Mutating a minibinder against acyl carrier protein

The target is acyl carrier protein from Pseudomonadota: MNSASDRYLQQLSALLKDFTQDWDSATDEPITRETRLFADLSFESIDIIQLIVAIQEEVVKRNVPFDSLLMKEGRYVDDLSVGQIADHLAAQAG

The starting design is an 83-residue minibinder: SFYLTIRRVIALYVSIHYPDVRVEVFYEPGSDAWILLTFRGREYWFRVLASELRQGLNNRVVREVAKEFVRDLERFVDEVRAQ

Predicted structure:
């Protein structure tokens, strides 16, 4: 139970709904901690980058680093869940 | 601003996916923005129109410009690699 992570999850959910509202893949399904960016929301590589910038500008309002989230053991991750992003923000920004 | 957002998206994308490509941005308010890509001694100029830059933060428009840039970047790199 991490209240900072839960607050970020709510902000990320709102941002992601706005972010994807005009996409062909848009859906009414709720965004949860388990929602995957590539698998569930049909993100492309550039969309991840745009999301990171939007988070830095609109959610945390500073340049929180994302390299440790994007890369594990010298390799780029295959996908990210919204919960992983929320937890990352809580750890980096409080 | 739209300009700062698209500049950051482009810079971050290139740094992650194409670290061997150099990116230089040329912009003055009121004018088109120009992005110079340099790879293995070859150059490519990408333009962002002043009309696009005047829009407020609109994620759909940022996405459209970013996708156009990625297509041009990938084509440029592929062409240089084929030479």
């Amino acid at each position: 139970m991490n209240s900072a992570s839960d607050r970020y999850l709510q902000q990320l959910s709102a941002l992601l709904k706005d972010f994807t509202q005009d996409w062909d893949s848009a859906t009414d399904e709720p965004i949860t901690r388990e929602t995957r960016l590539f698998a569930d929301l049909s993100f492309e590589s550039i969309d991840i980058i745009q999301l990171i910038v939007a988070i830095q500008e609109e959610v945390v309002k500073r340049n929180v680093p994302f390299d440790s989230l994007l890369m594990k053991e010298g390799r780029y991750v295959d996908d990210l869940s919204v919960g992983q992003i929320a937890d990352h923000l809580a750890a980096q920004a409080g | 601003s739209f300009y700062l957002t698209i500049r950051r998206v482009i810079a971050l994308y290139v740094s992650i996916h194409y670290p061997d490509v150099r990116v230089e941005v040329f912009y003055e308010p009121g004018s088109d923005a120009w992005i110079l890509l340099t790879f293995r001694g070859r150059e490519y100029w990408f333009r962002v129109l002043a009309s696009e830059l005047r829009q407020g933060l609109n994620n759909r428009v940022v996405r459209e410009v970013a996708k156009e840039f990625v297509r041009d970047l990938e084509r440029f790199v592929d062409e240089v690699r084929a030479q």

The site is a mostly helical target surface, where Ile46, Ile49, Ile52 and Val53 lie among acidic residues such as Glu44, Asp47 and Glu57. The binder meets it with its first and third helices. All structures and binding changes here are computed predictions, not measurements.

The first trial, H17F, probably gives a better binder. In the binder's first helix, His17 hydrogen-bonds to the target's Ser45, whereas phenylalanine packs against Ser45, Ile49 and Tyr76. This largely nonpolar patch seems to favor a hydrophobic ring, and the variant becomes the best design so far.

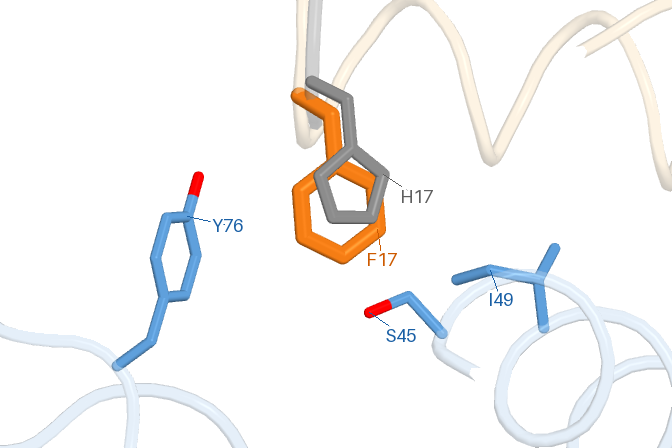
H17F beside the target's Ser45, Ile49 and Tyr76, with the old side chain gray, the new one orange and target residues blue. Only one of the repeated predictions is pictured each time, with dashes for its possible hydrogen bonds; a bond that most other predictions lack is treated as absent in the text.

F17H+R63E is predicted to reduce affinity greatly. The model finds no reliable bound arrangement. Besides giving up the phenylalanine, the variant removes the third helix's Arg63, which lies against the target's Trp23 and pairs with Asp47. Since the starting design docks with His17, repulsion between the new glutamate and Asp47 is a likely contributor.

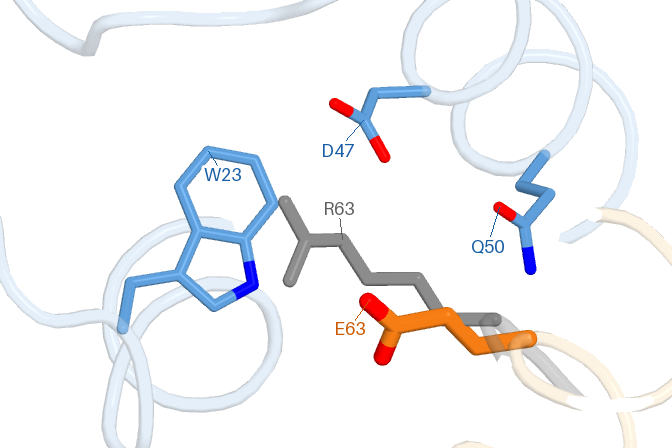
R63E with the target's Trp23, Asp47 and Gln50.

Predicted binding is severely impaired by Y13W+A66S. Tryptophan keeps the tyrosine's contacts with the target's Ile46 and Ile49 but loses Ser45, while serine still touches Ile46. A bulkier ring or a hydroxyl may fit poorly against these isoleucines, though the two effects cannot be separated.

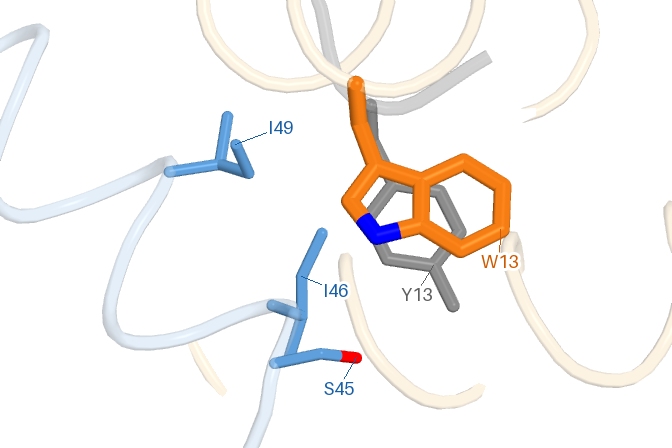
Y13W with the target's Ser45, Ile46 and Ile49.

After L4E, the modelled interface is about as stable as before. Although position 4 belongs to the binder's first helix, neither side chain makes lasting contact with the target, and the mutation is not kept.

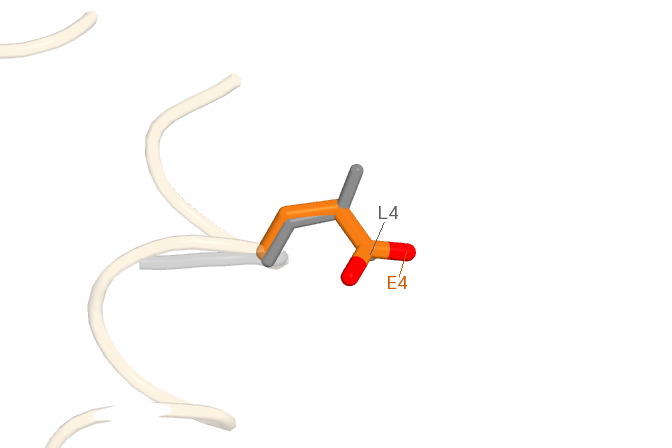
L4E, with no target residue close enough to be drawn.

One would expect I16V+L49P to bind more tightly than the best design so far. Valine retains the isoleucine's packing and backbone hydrogen bond with the target's Tyr76 and adds contact with its Ile49. Elsewhere, the binder's Asn59 regains a contact with the target's Phe19. The smaller side chain may seat the helix better, but the proline, in a binder loop away from the target, could also contribute. Both mutations are carried forward.

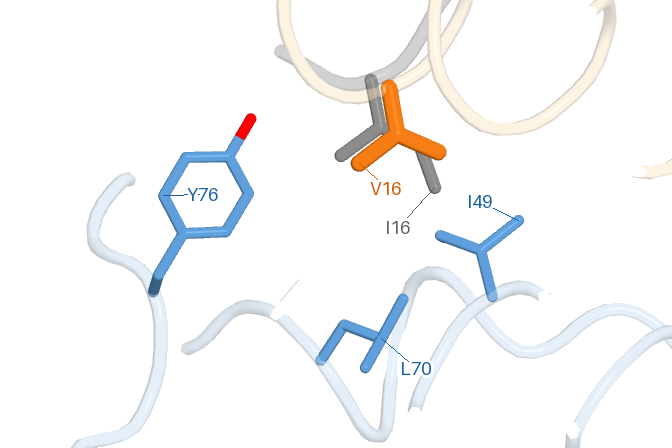
I16V with the target's Ile49, Leu70 and Tyr76.

F39V, in the binder's second strand, is probably neutral for binding. Neither residue engages the target, and a lost hydrogen bond between the binder's Asn59 and the target's Asp18 has no evident cost. The best design so far stands.

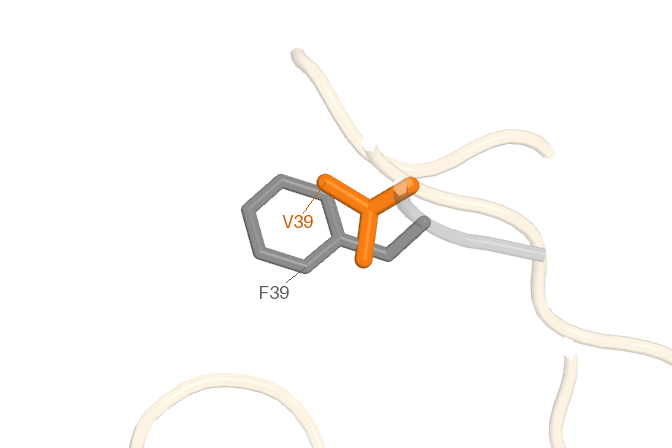
F39V, with no target residue within drawing range.

In the modelled complex, Y13F+L57I reduces affinity. Phenylalanine touches the target's Ser45, Ile46 and Ile49 just as tyrosine does, and the binder's loop residue 57 loses only a glancing contact with the target's Glu58. These contacts do not explain the decline.

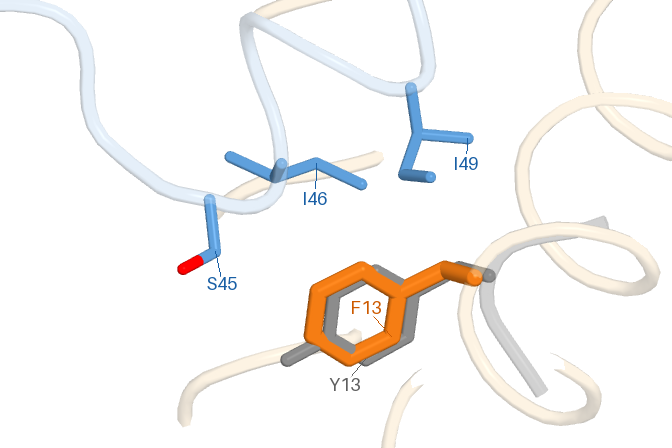
Y13F with the target's Ser45, Ile46 and Ile49.

Predicted binding is essentially unchanged by F17Y+K67R, which is not kept. Tyrosine preserves the ring's contacts with the target's Ser45, Ile49 and Tyr76. On the third helix, arginine maintains the lysine's salt bridge to the target's Glu44 and trades packing on Ile46 for another bridge, to Asp47.

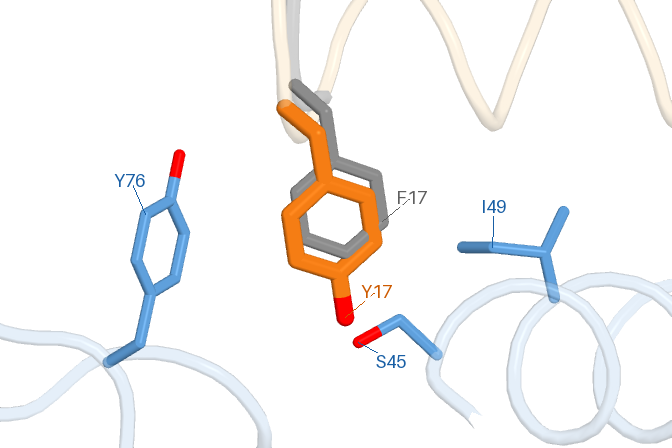
F17Y with the target's Ser45, Ile49 and Tyr76.

With R8T+V16M, the predicted interface is much less stable. The binder's Arg8 forms a salt bridge with the target's Glu57 and hydrogen bonds with its Gln56 and Asn63, whereas the short threonine reaches only Val53. Methionine adds contact with the target's Leu70, but the binder's Leu12 loses Ile52. Lost polar contacts, crowding at position 16, or both could be responsible.

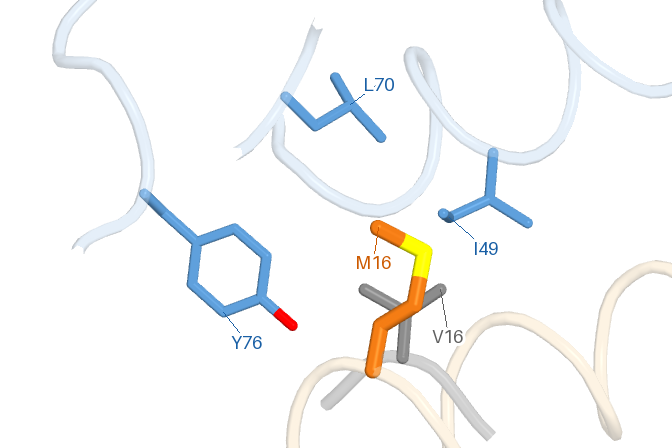
V16M with the target's Ile49, Leu70 and Tyr76.

T5I+F17Y is expected to bind about as tightly as the best design so far, and is set aside. Isoleucine exchanges the threonine's hydrogen bond to the target's Glu57 for packing on Val53 and Glu57, while the ring at 17 keeps Ser45 and Ile49 but loses Tyr76. The salt bridge from the binder's Arg60 to the target's Asp22 also goes, without apparent penalty.

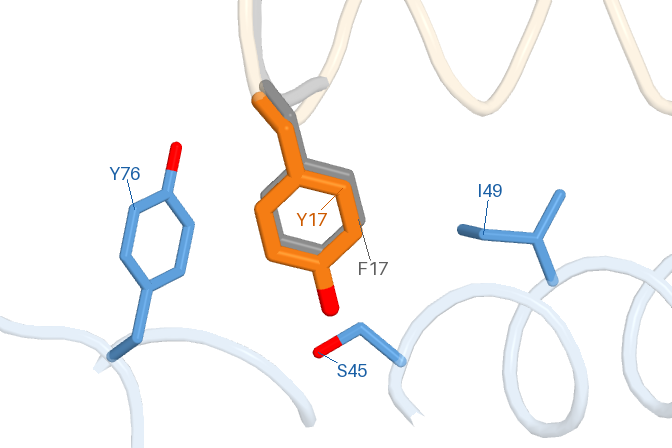
F17Y, here accompanied by T5I, with the target's Ser45, Ile49 and Tyr76.

R8E probably gives a far worse binder. Glutamate keeps none of the arginine's contacts, and the binder shifts, with Val9 and Leu12 leaving the target's Val53 and Ile52, respectively. Replacing attraction to the target's Glu57 with repulsion plausibly dislodges the first helix. This single mutation shows the importance of position 8.

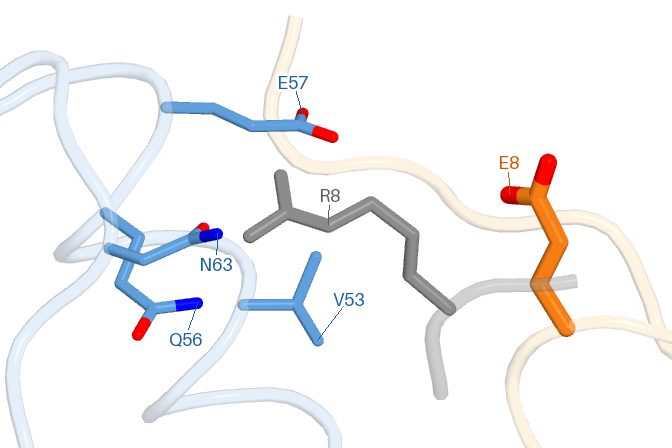
R8E with the target's Val53, Gln56, Glu57 and Asn63.

K67N is predicted to be an affinity-reducing change. The binder's lysine pairs with the target's Glu44 and rests on Ile46, while the shorter, uncharged asparagine only grazes them. The binder's Arg60 also loses its salt bridge, although these losses need not be the cause.

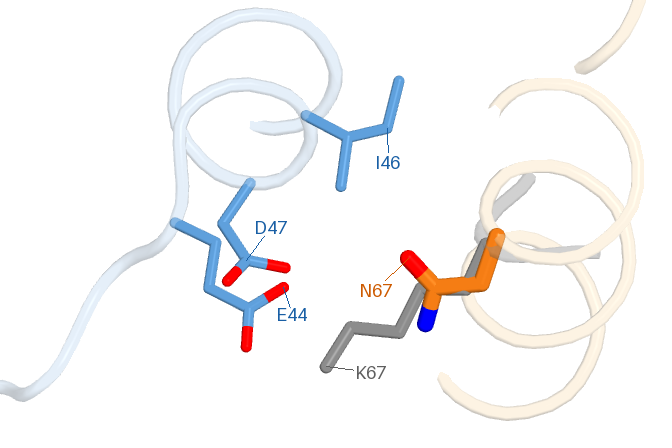
K67N with the target's Glu44, Ile46 and Asp47.

Modelled binding is strongly impaired by V9T+V16H. Threonine retains the target's Gln50 but loses Val53. Histidine keeps the backbone bond to the target's Tyr76, but abandons packing on Ile49 and Tyr76 for a hydrogen bond to its Asp67. The binder's third helix also loses contact with Phe19 and Gln50. Both mutations put polar groups against nonpolar surface, which may explain the cost.

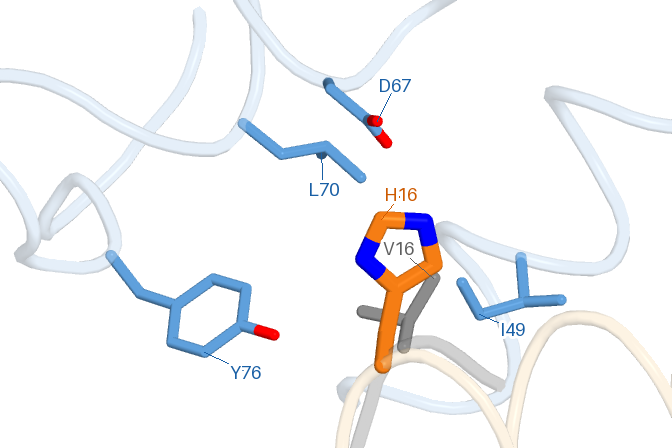
V16H with the target's Ile49, Asp67, Leu70 and Tyr76.

The interface after K67S is predicted to be about as stable as before, and lysine stays. Serine merely brushes the target's Ile46 and makes no salt bridge to Glu44. That bridge therefore appears dispensable, and the contacts leave unexplained why asparagine fares worse.

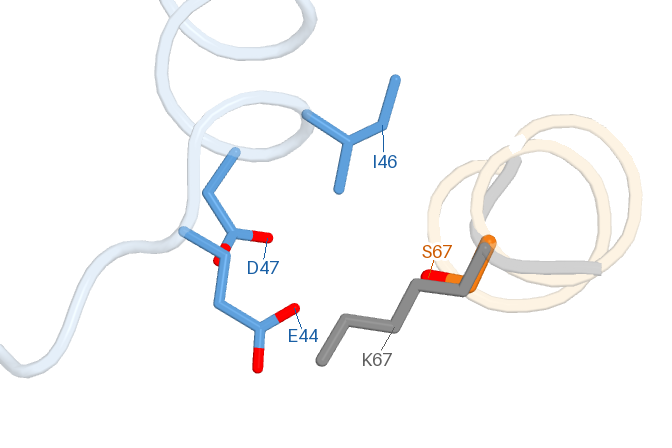
K67S with the target's Glu44, Ile46 and Asp47.

One would expect F17Y alone to bind about as tightly as the best design so far. Either ring covers the target's Ser45, Ile49 and Tyr76, while the binder's Val16 moves its packing from Tyr76 to Leu70. The hydroxyl seems to add little, and phenylalanine remains.

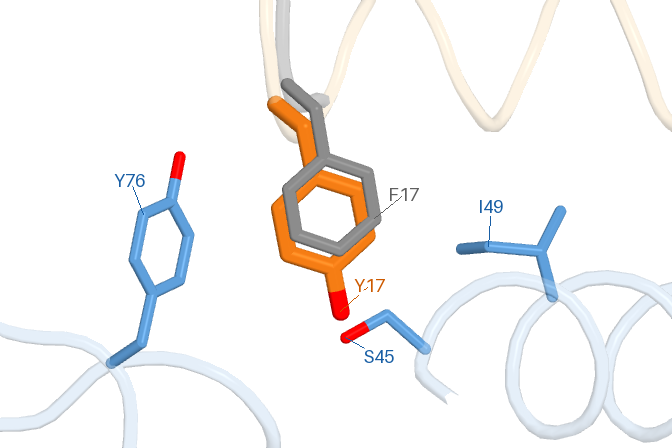
F17Y alone, with the target's Ser45, Ile49 and Tyr76.

L12I+A66I is probably a much worse binder. Isoleucine at 12 keeps the target's Ile49 but loses Ile52, and isoleucine at 66 still meets Ile46. The binder's Arg8, Tyr13 and Val16 each lose some packing. Altered branching at 12 or added bulk at 66 may keep the helices from sitting closely.

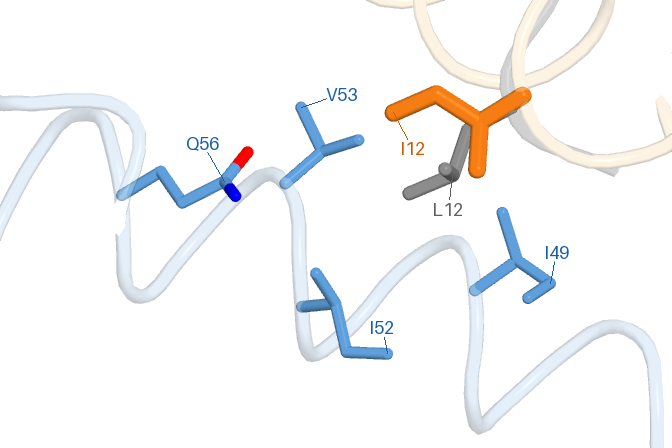
L12I with the target's Ile49, Ile52, Val53 and Gln56.

In the complex, T5S+R63F is predicted to reduce affinity sharply. Serine preserves the hydrogen bond to the target's Glu57. Phenylalanine contacts the target's Phe19 and Gln50 in place of Trp23 and Asp47, and the binder's Asn59 loses Asp18 and Phe19. Removing the arginine's salt bridge is the likelier cause, although it is not tested alone.

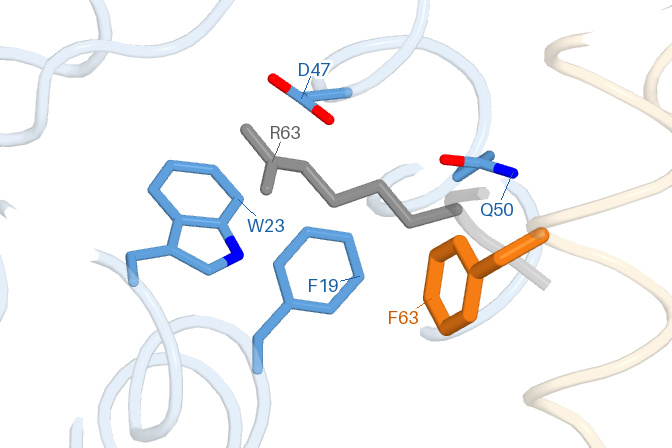
R63F with the target's Phe19, Trp23, Asp47 and Gln50.

Predicted binding is improved by R54E+N59H, and both mutations are kept. On the third helix, histidine preserves the asparagine's hydrogen bond to the target's Asp18, packing on Phe19 and backbone bond with Gln50, and adds a hydrogen bond to Glu58. Spanning two carboxylates could explain the gain, though position 54, on the second helix and clear of the target, may also contribute.

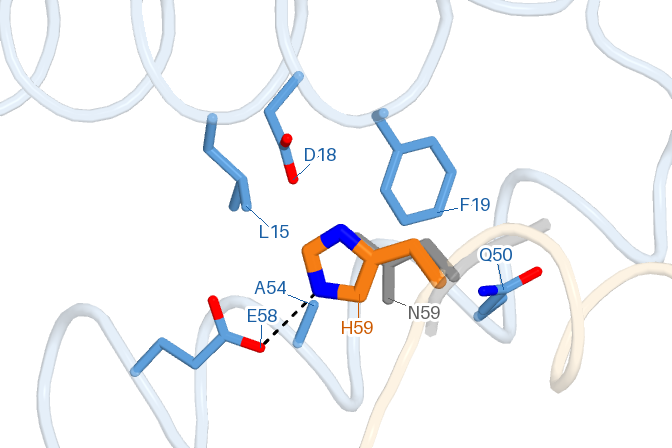
N59H with the target's Leu15, Asp18, Phe19, Gln50, Ala54 and Glu58.

The best design overall carries I16V+H17F+L49P+R54E+N59H. Its interface is confidently modelled, and it is predicted to bind far better than the starting design.

Its sequence is: SFYLTIRRVIALYVSVFYPDVRVEVFYEPGSDAWILLTFRGREYWFRVPASELEQGLNHRVVREVAKEFVRDLERFVDEVRAQ

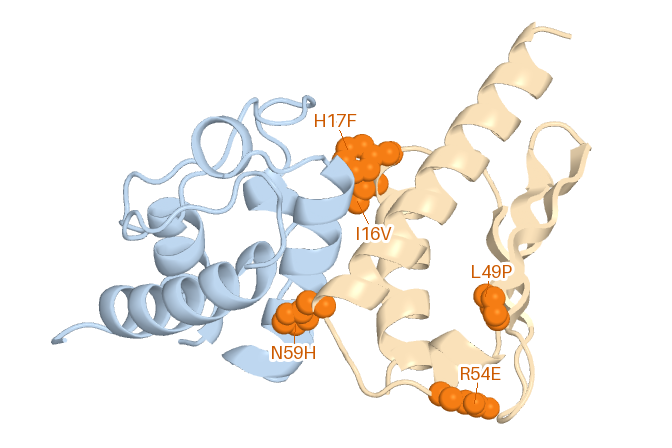
The final complex, with the target pale blue, the binder pale orange and side chains that differ from the start as orange spheres.

The predictions favor a binder that covers the target's Ile46, Ile49, Ile52, Val53 and Tyr76 with closely fitting, largely nonpolar side chains. On the binder, these are Val9, Leu12, Tyr13, Val16 and Ala66, with phenylalanine or tyrosine at 17, the one position where a single mutation brings a gain. Around this core, they favor binder arginines at 8 and 63, facing the target's Glu57 and Asp47, and probably histidine at 59, between the target's Asp18 and Glu58. Binder position 67 accepts lysine, arginine or serine, but does worse with asparagine.

The clearest thing to avoid is negative charge at binder position 8, and probably at 63. Added bulk, polarity or altered branching at 9, 12, 13, 16 and 66 also appears unfavorable, though that evidence comes entirely from paired mutations.